# Editing a nanobody against the putative monooxygenase YcnE

The surface of YcnE covered by this nanobody combined a stretch of helices, a neighbouring loop and a strand near the C terminus. It offered a mixture of hydrophobic side chains, charged and polar groups, and exposed backbone.

Target sequence: MIKIIAKNFVKKDKIEEVLKLSKELVEATVKEEGCISYEMYQDVKDNTILTMIETWENKETLTLHSQSEHFQRIVPTMSVFMEKPTEMNVYNKVL

Starting nanobody: QVQLVESGGGLVQPGRSLRLSCAASGYSISKYVMAWYRQAPGKQRELVASIWPGDFTSYADSVKGRFTISRDNGKNTVYLQMNSLKPEDTAVYYCNVLGSKYWGQGTQVTVSS

Computed backbone of the complex, before any changes:
């Protein structure tokens, strides 16, 4: 079981555009086999930081997600609205 | 303002090896998912390999067991070791921060007798 913390740094005037695209991404991703949870959170101190918090069954299901039509279409589209690339932290579940 | 520069492509015979490099600047690659894509003439760009923070790697089925992605955070560089090359591996290879607009210009790999 793998936890992903994907922190997005959104341009100040593009938050609504990113939220709209992220909604489509979430709706498709939660239907994937091996997706345990896939939810976006906004930082309480900086509303331009939108973090996707994800849980996947294993490395294989995460790999299939990264290859999916919705990922390959939507994530690059959102990237034009970011200040910098998405920062990732990857965790194994230990408890 | 991430910049990515690929190198190491060339013409090789089937069964031989090449090592591609992607030098990154602007940001430290240690926090990003780095990827290699390839595009053959008339085909869509496809994800070949990715390396995640903590050096977790993933591969397309067509290259699994033959290609190895790695990185050197000190040199801010990503590598693709390509062994047992086949004519089907002929493509332009691109380095990318996965899911981003940051692409290199590509390096040509041609596998031919």
């Amino acid at each position: 079981m793998i936890k992903i913390i994907a922190k997005n740094f959104v341009k100040k005037d593009k938050i609504e555009e990113v939220l709209k695209l992220s909604k489509e991404l979430v709706e498709a991703t939660v239907k994937e086999e091996g997706c345990i949870s896939y939810e976006m959170y906004q930082d309480v101190k900086d509303n331009t930081i939108l973090t996707m918090i994800e849980t996947w069954e294993n490395k294989e299901t995460l790999t299939l997600h990264s290859q999916s039509e919705h990922f390959q279409r939507i994530v690059p589209t959102m990237s034009v609205f970011m200040e910098k690339p998405t920062e990732m932290n990857v965790y194994n579940k230990v408890l | 303002q991430v910049q990515l520069v690929e190198s190491g492509g060339g013409l090789v015979q089937p069964g031989r090896s090449l090592r591609l490099s992607c030098a990154a600047s602007g940001y430290s690659i240690s926090k990003y998912v780095m990827a290699w894509y390839r595009q053959a003439p008339g085909k869509q760009r496809e994800l070949v390999a990715s390396i995640w923070p903590g050096d977790f790697t993933s591969y397309a089925d067509s290259v699994k067991g033959r290609f190895t992605i790695s990185r050197d955070n000190g040199k801010n560089t990503v590598y693709l070791q390509m062994n047992s090359l086949k004519p089907e591996d002929t493509a332009v290879y691109y380095c990318n921060v996965l899911g981003s607009k940051y692409w290199g210009q590509g390096t040509q790999v041609t596998v031919s007798s």

All structures and binding outcomes here were computed, and only experiments could confirm them. Residues are numbered sequentially along each chain, without an antibody numbering scheme. Each candidate was made by editing the best binder so far, called the parent.

## Candidate 1

Lys31→Arg in CDR1, with Trp52→Tyr and Pro53→Val in CDR2, gave a predicted loss. Arg31 formed a salt bridge with target Glu87, but the backbone hydrogen bond that Lys31 had made with target Met88 disappeared. Tyr52 kept the tryptophan's contacts with target Leu62 and Met88 and added Val90, whereas Val53 only grazed the methionine on which the proline had rested. A looser fit along the target strand may have outweighed the additions, though no single edit could be blamed.

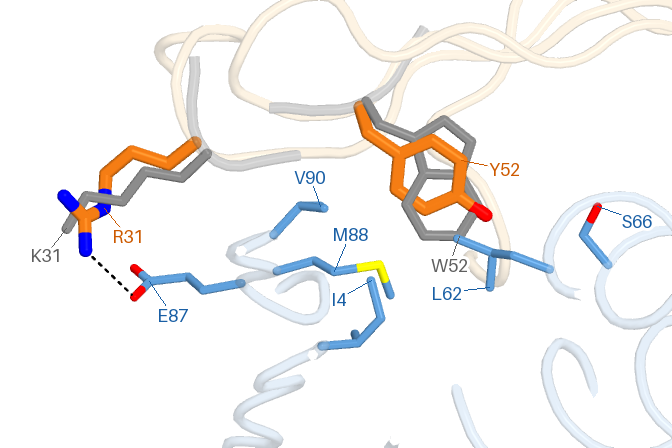
Trp52→Tyr and Lys31→Arg, with old side chains gray, new ones orange, and target residues including Leu62, Glu87, Met88 and Val90 blue. Throughout, dashed lines are the polar contacts of just the one model drawn; the description keeps to bonds found in a majority of the models.

## Candidate 2

Gly99→Asn in CDR3 underperformed in silico. The glycine had only brushed target Phe71, Val75, Pro76 and Ser79. Asparagine lay against target Val75 and hydrogen-bonded to target Asn8 and Thr86, but hydrogen bonds from binder Tyr37 to target Gln72 and from binder Lys101 to target Ser79 were lost. Making room for a side chain may have shifted the binder.

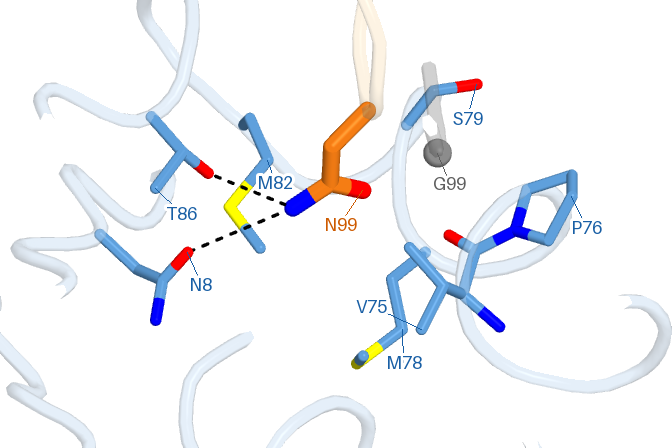
Gly99→Asn beside target Asn8, Val75, Ser79 and Thr86.

## Candidate 3

Val33→Ala in CDR1, Trp52→Tyr in CDR2 and Lys101→Leu in CDR3 together brought a predicted gain, and this candidate became the parent. Ala33 still reached target Met88, and Tyr52 again added target Val90 to its contacts. Lys101 had sat near target Lys11, a like charge. Leucine removed that pairing and settled against target Pro76 and Val80, giving up the backbone hydrogen bond to Ser79.

Elsewhere, binder Leu47 met target Ser66 and binder Phe56 reached target Ile2, while binder Tyr37 lost its bond to target Gln72. Reduced repulsion and a better hydrophobic fit were both plausible causes, but the edits' shares could not be separated.

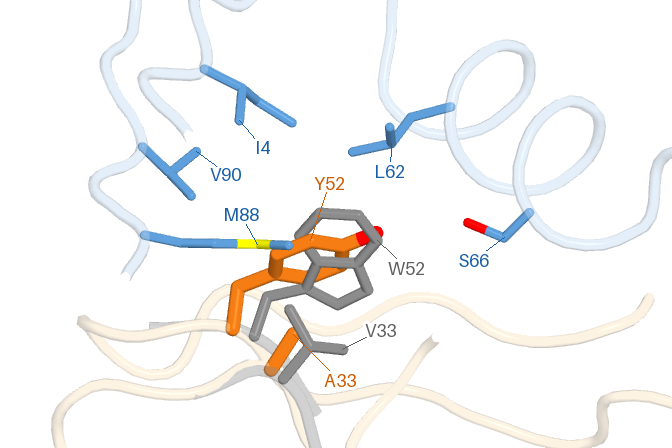
Trp52→Tyr and Val33→Ala with target Ile4, Leu62, Ser66, Met88 and Val90.

## Candidate 4

The adjacent CDR3 edits Gly99→Ile and Ser100→Thr produced a large predicted loss. Ile99 gained contact with target Val75, while Thr100, like the serine, hardly met the target. Binder Tyr27 came away from target Lys84 and Pro85, and binder Leu47 from target Ser66. Both new residues branch close to the backbone, which could have constrained the loop and altered how the binder sat.

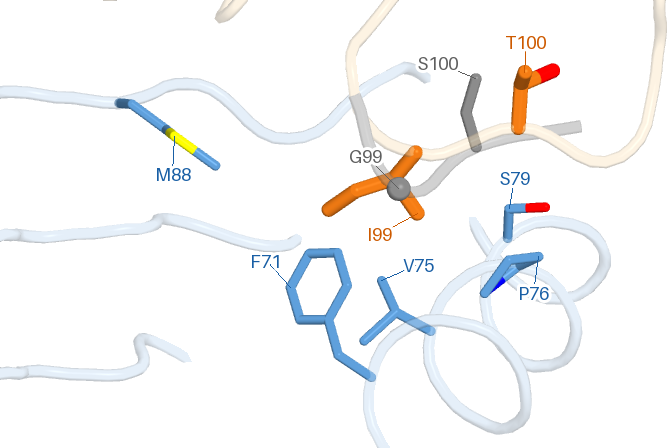
Gly99→Ile and Ser100→Thr near target Phe71, Val75, Pro76 and Ser79.

## Candidate 5

With Tyr27→Trp in CDR1 and Leu101→Ile, the prediction was essentially unchanged, and the parent stayed. Trp27 found no lasting replacement for the tyrosine's contacts with target Lys84 and Pro85. Ile101 exchanged packing against target Pro76 and Val80 for a backbone hydrogen bond to Ser79, and binder Val97 replaced binder Val2 against target Pro85. These trades may have roughly cancelled.

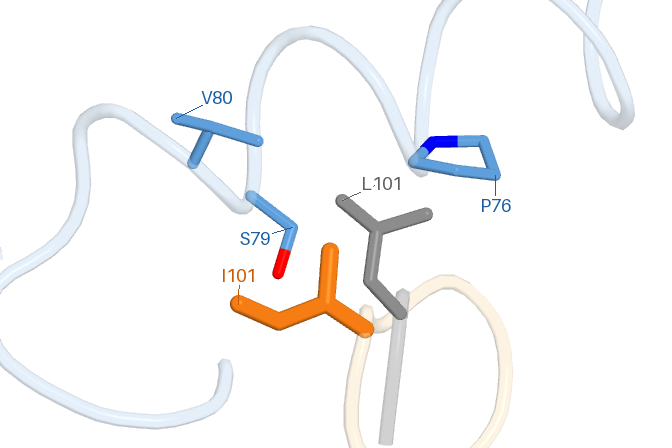
Leu101→Ile alongside target Pro76, Ser79 and Val80.

## Candidate 6

Phe56→Leu in CDR2 was about neutral in silico and was not adopted at this step. The ring had touched target Ile2, Lys59 and Leu62, and leucine kept Ile2 and Lys59. A smaller hydrophobic side chain apparently sufficed here.

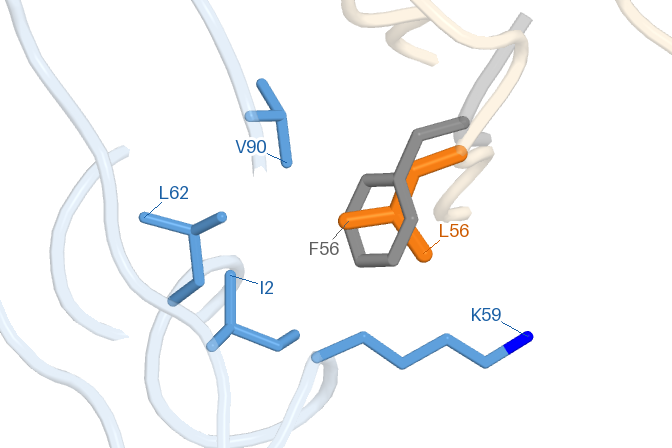
Phe56→Leu among target Ile2, Lys59, Leu62 and Val90.

## Candidate 7

Pairing Tyr32→Arg in CDR1 with Tyr52→Phe led to a large predicted loss. Tyr32 had lain across target Pro85, Thr86 and Glu87. Arginine retained only the proline packing, although it hydrogen-bonded to the backbone of Thr86. The parent's salt bridge between binder Lys31 and target Glu87 also went, as did binder Tyr27's contact with target Lys84. Phe52 kept the tyrosine's packing partners, so the contacts pointed toward CDR1, without excluding a cost for the missing hydroxyl at 52.

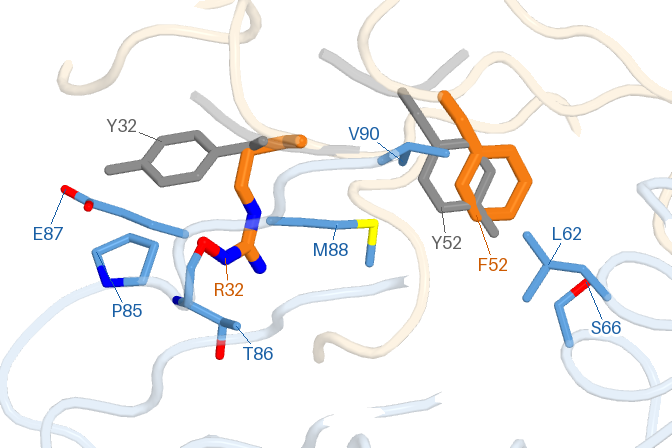
Tyr52→Phe and Tyr32→Arg with target Leu62, Pro85, Thr86, Glu87 and Met88.

## Candidate 8

Tyr27→Phe, Tyr32→Trp and Pro53→Ile underperformed severely in silico. In the parent, these residues had lined the target from Lys84 to Met88. The candidate could not be placed on the target reliably, so there were no trustworthy new contacts to explain the result.

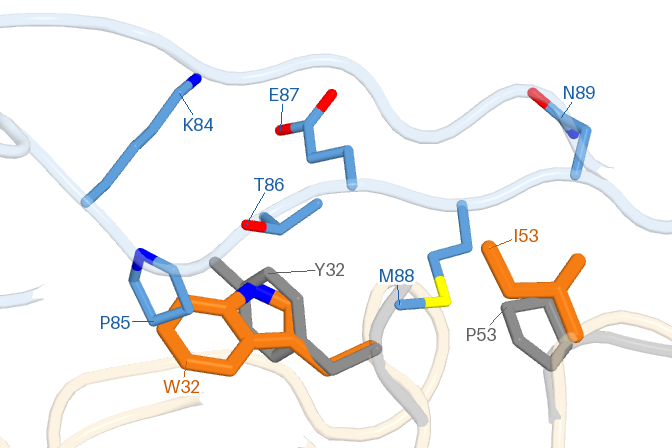
Tyr32→Trp and Pro53→Ile, with the candidate overlaid on the parent's pose, beside target Lys84 through Asn89.

## Candidate 9

On its own, Gly99→Tyr gave a predicted loss. The ring reached target Phe71, Val75, Thr86 and Met88, where glycine had offered almost no packing, and binder Val97 took over from binder Val2 at target Pro85. The richer contacts did not explain the loss. As with asparagine, the cost may have lain in giving up glycine's small size or backbone freedom.

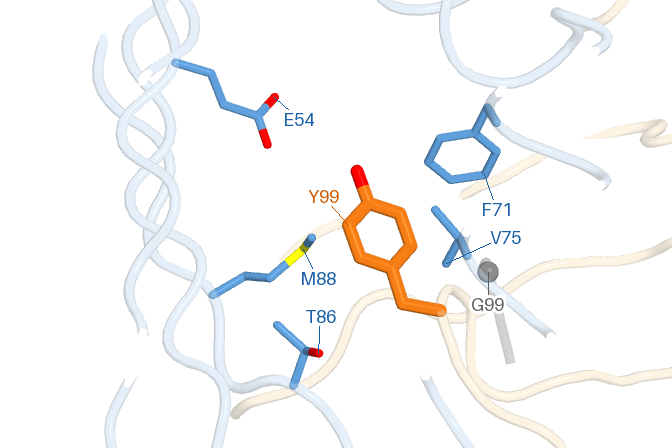
Gly99→Tyr amid target Phe71, Val75, Thr86 and Met88.

## Candidate 10

Phe56→Leu and Ser58→Thr, both in CDR2, outperformed the parent in silico and were carried forward. Leu56 again touched target Ile2 and Lys59. Thr58 stayed against target Thr63 without the serine's hydrogen bond. Binder Tyr52 now reached target Ile4, while binder Tyr102 left target Pro85.

Because Phe56→Leu alone had been neutral in the same parent, the gain appeared to need Thr58, either by itself or together with Leu56. Its extra methyl group may have helped to seat CDR2.

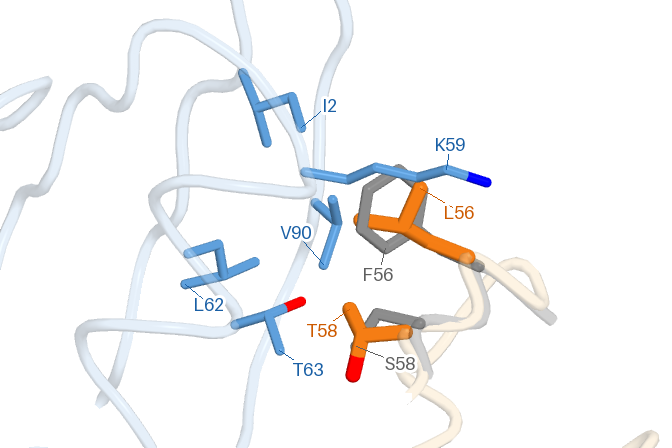
Phe56→Leu and Ser58→Thr facing target Ile2, Lys59, Leu62 and Thr63.

## Candidate 11

For Pro53→Tyr with Leu101→Trp, the predicted loss was large. Position 53 moved its contact from target Met88 to Asn89. Position 101 left target Pro76 for Ser79 and Val80, with a backbone hydrogen bond to the serine. Binder Tyr52 also lost a hydrogen bond to target Ser66, and binder Leu47 parted from target Gln67, suggesting that the added bulk disturbed more than its immediate surroundings.

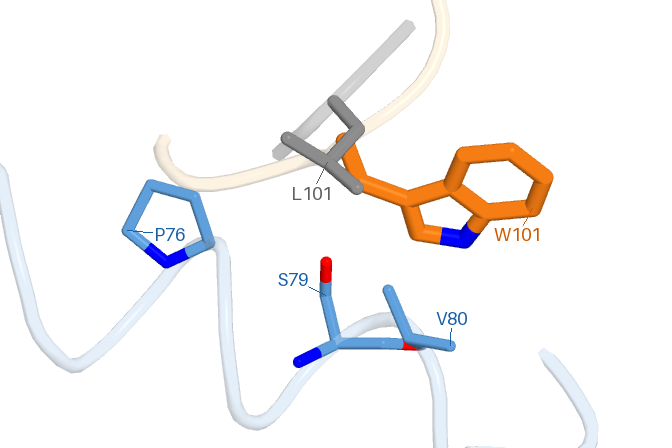
Leu101→Trp next to target Pro76, Ser79 and Val80.

## Candidate 12

Thr58→Ala and Gly99→Leu underperformed by a wide margin in silico. Ala58 still touched target Thr63, and Leu99 gained packing against target Phe71 and Val75. However, binder Tyr52 lost both its contact with target Ile4 and its bond to target Ser66. The result fitted a preference for glycine at 99, although trimming Thr58 could also have contributed.

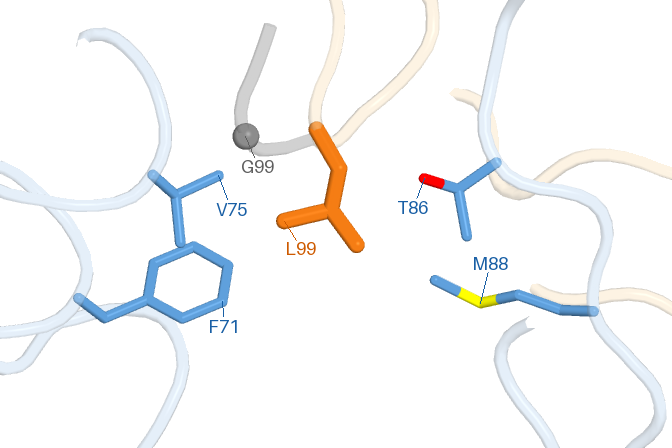
Gly99→Leu with target Phe71, Val75, Thr86 and Met88.

## Candidate 13

Leu56→Ile resulted in a predicted loss. Isoleucine kept target Ile2 but let go of Lys59. The salt bridge from binder framework Lys64 to target Glu60 disappeared, along with binder Tyr52's bond to target Ser66. Since phenylalanine and leucine had both been tolerated, branching next to the backbone was a likelier problem than size.

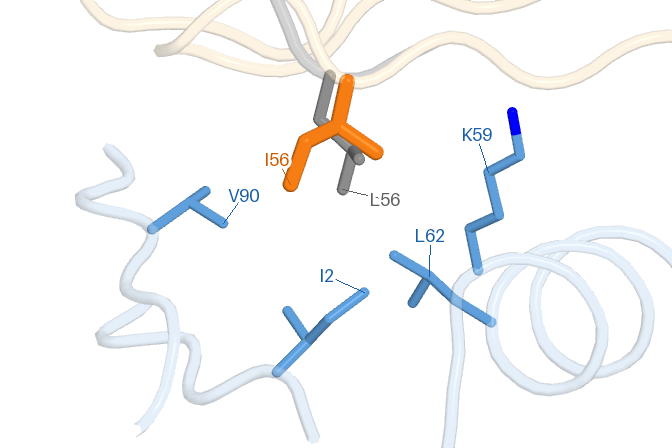
Leu56→Ile near target Ile2, Lys59, Leu62 and Val90.

## Candidate 14

Combining Tyr52→Pro with Gly99→Phe caused a large predicted loss. No dependable binding arrangement emerged, so any explanation rested on the parent, where Tyr52 had covered target Ile4, Leu62, Met88 and Val90. Proline could hardly span that patch, and phenylalanine put bulk where other side chains had already fared poorly.

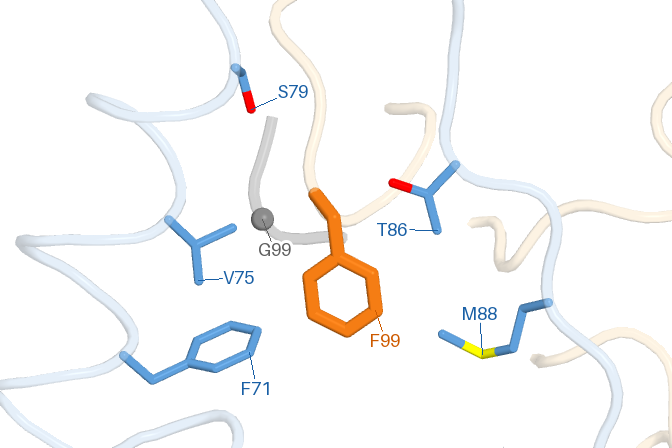
Gly99→Phe shown with target Phe71, Val75, Ser79, Thr86 and Met88.

## Candidate 15

Ala33→Ile and Thr58→Leu heavily underperformed the parent in silico. Ile33 remained against target Met88, and Leu58 extended from target Thr63 to Lys59 and Leu62. Meanwhile binder Tyr52 lost target Ile4 and Met88, and binder Lys31 lost its salt bridge to target Glu87. One or both of the larger side chains may have crowded other residues out of position.

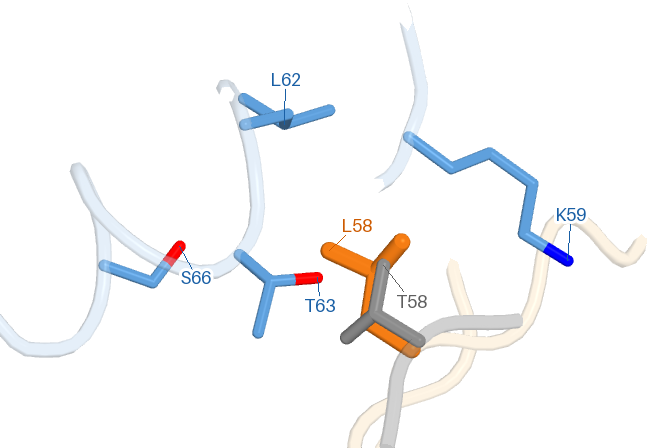
Thr58→Leu beside target Lys59, Leu62, Thr63 and Ser66.

## Candidate 16

Lys31→Arg, Thr58→Ser and Leu101→Glu added up to a predicted loss. Arg31 preserved the lysine's interactions with target Glu87 and Met88, and Ser58 recovered its hydrogen bond to target Thr63. Glu101 traded target Pro76 for Val80 and a backbone bond to Ser79, while binder Lys64 lost its salt bridge to target Glu60. Reversing the threonine edit or placing a charge by a hydrophobic patch could each have been responsible.

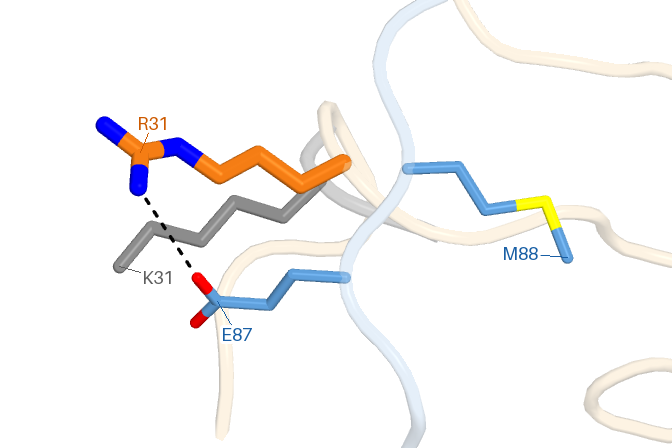
Lys31→Arg with target Glu87 and Met88.

## Candidate 17

The single edit Pro53→Ser underperformed in silico. Serine hydrogen-bonded to the backbone of target Val90 but gave up the proline's packing against target Met88, and binder Tyr52 slipped away from target Ile4. The new bond apparently did not repay the loss of a ring that both touched the methionine and restrained CDR2.

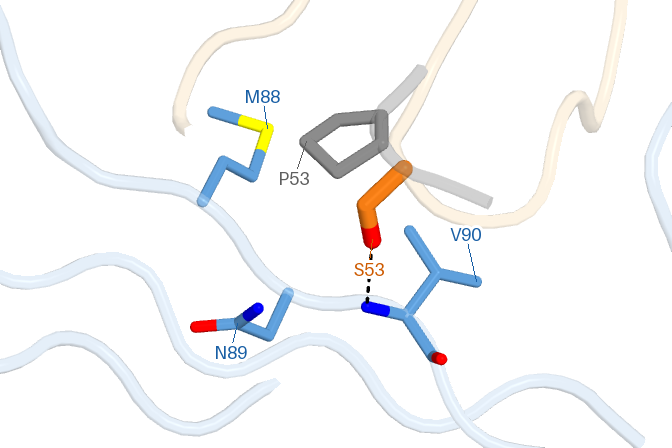
Pro53→Ser along target Met88, Asn89 and Val90.

## Candidate 18

Ser100→Gly in CDR3 yielded a predicted gain and was kept. Serine had only skimmed target Ser79, and glycine was just as marginal against target Pro76. Binder Val97 gained contact with target Pro85, but that had also happened in neutral and losing candidates, so the contacts alone did not explain the gain. Glycine may have allowed a less strained loop.

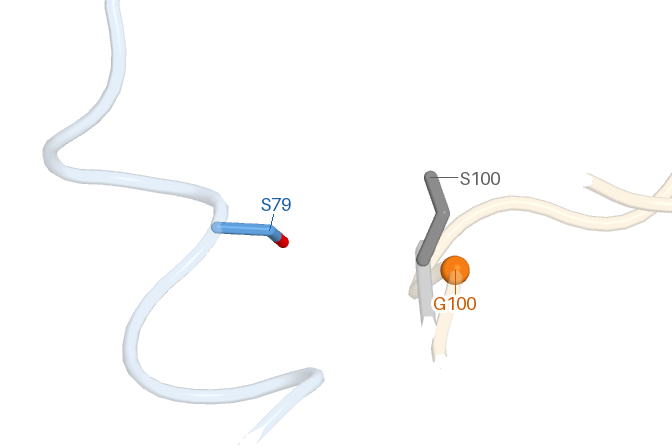
Ser100→Gly near target Ser79.

## The resulting design

Candidate 18 was the best overall, with a large predicted gain over the starting nanobody. It carried Val33→Ala, Trp52→Tyr, Phe56→Leu, Ser58→Thr, Ser100→Gly and Lys101→Leu, and its interface was modelled with confidence.

Final sequence: QVQLVESGGGLVQPGRSLRLSCAASGYSISKYAMAWYRQAPGKQRELVASIYPGDLTTYADSVKGRFTISRDNGKNTVYLQMNSLKPEDTAVYYCNVLGGLYWGQGTQVTVSS

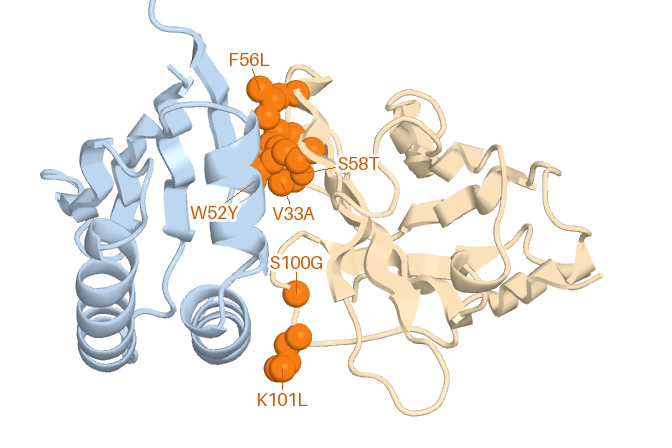
The whole final complex, with the target pale blue, the binder pale orange and the side chains that differ from the start as orange spheres.

## What YcnE wanted from a binder

Along the target's loop and strand, the predictions favored keeping binder Tyr32 across target Pro85 to Glu87, with binder Lys31 salt-bridged to target Glu87 and bonded backbone to backbone with target Met88. Around that methionine they favored a compact Ala33, an aromatic Tyr52 and a rigid Pro53 on the binder, the tyrosine also covering target Ile4, Leu62 and Val90. Support for several of these choices came only from combined edits.

Toward the helices, the preferred binder had Leu56 against target Ile2 and Lys59, Thr58 against target Thr63, and an uncharged, aliphatic Leu101 against target Pro76. Unedited binder residues completed the modelled interface, including Leu47 at target Ser66 and Gln67, Lys64 at target Glu60, Val97 at target Pro85, and Leu98 at target Ser66 and Phe71.

In CDR3, the predictions favored glycine at both 99 and 100, although neither made much contact. They went against isoleucine at binder position 56 and against every candidate that replaced binder Tyr32, Pro53 or Gly99. Above all, they argued against filling the space beside Gly99, where added contacts repeatedly came with a predicted loss.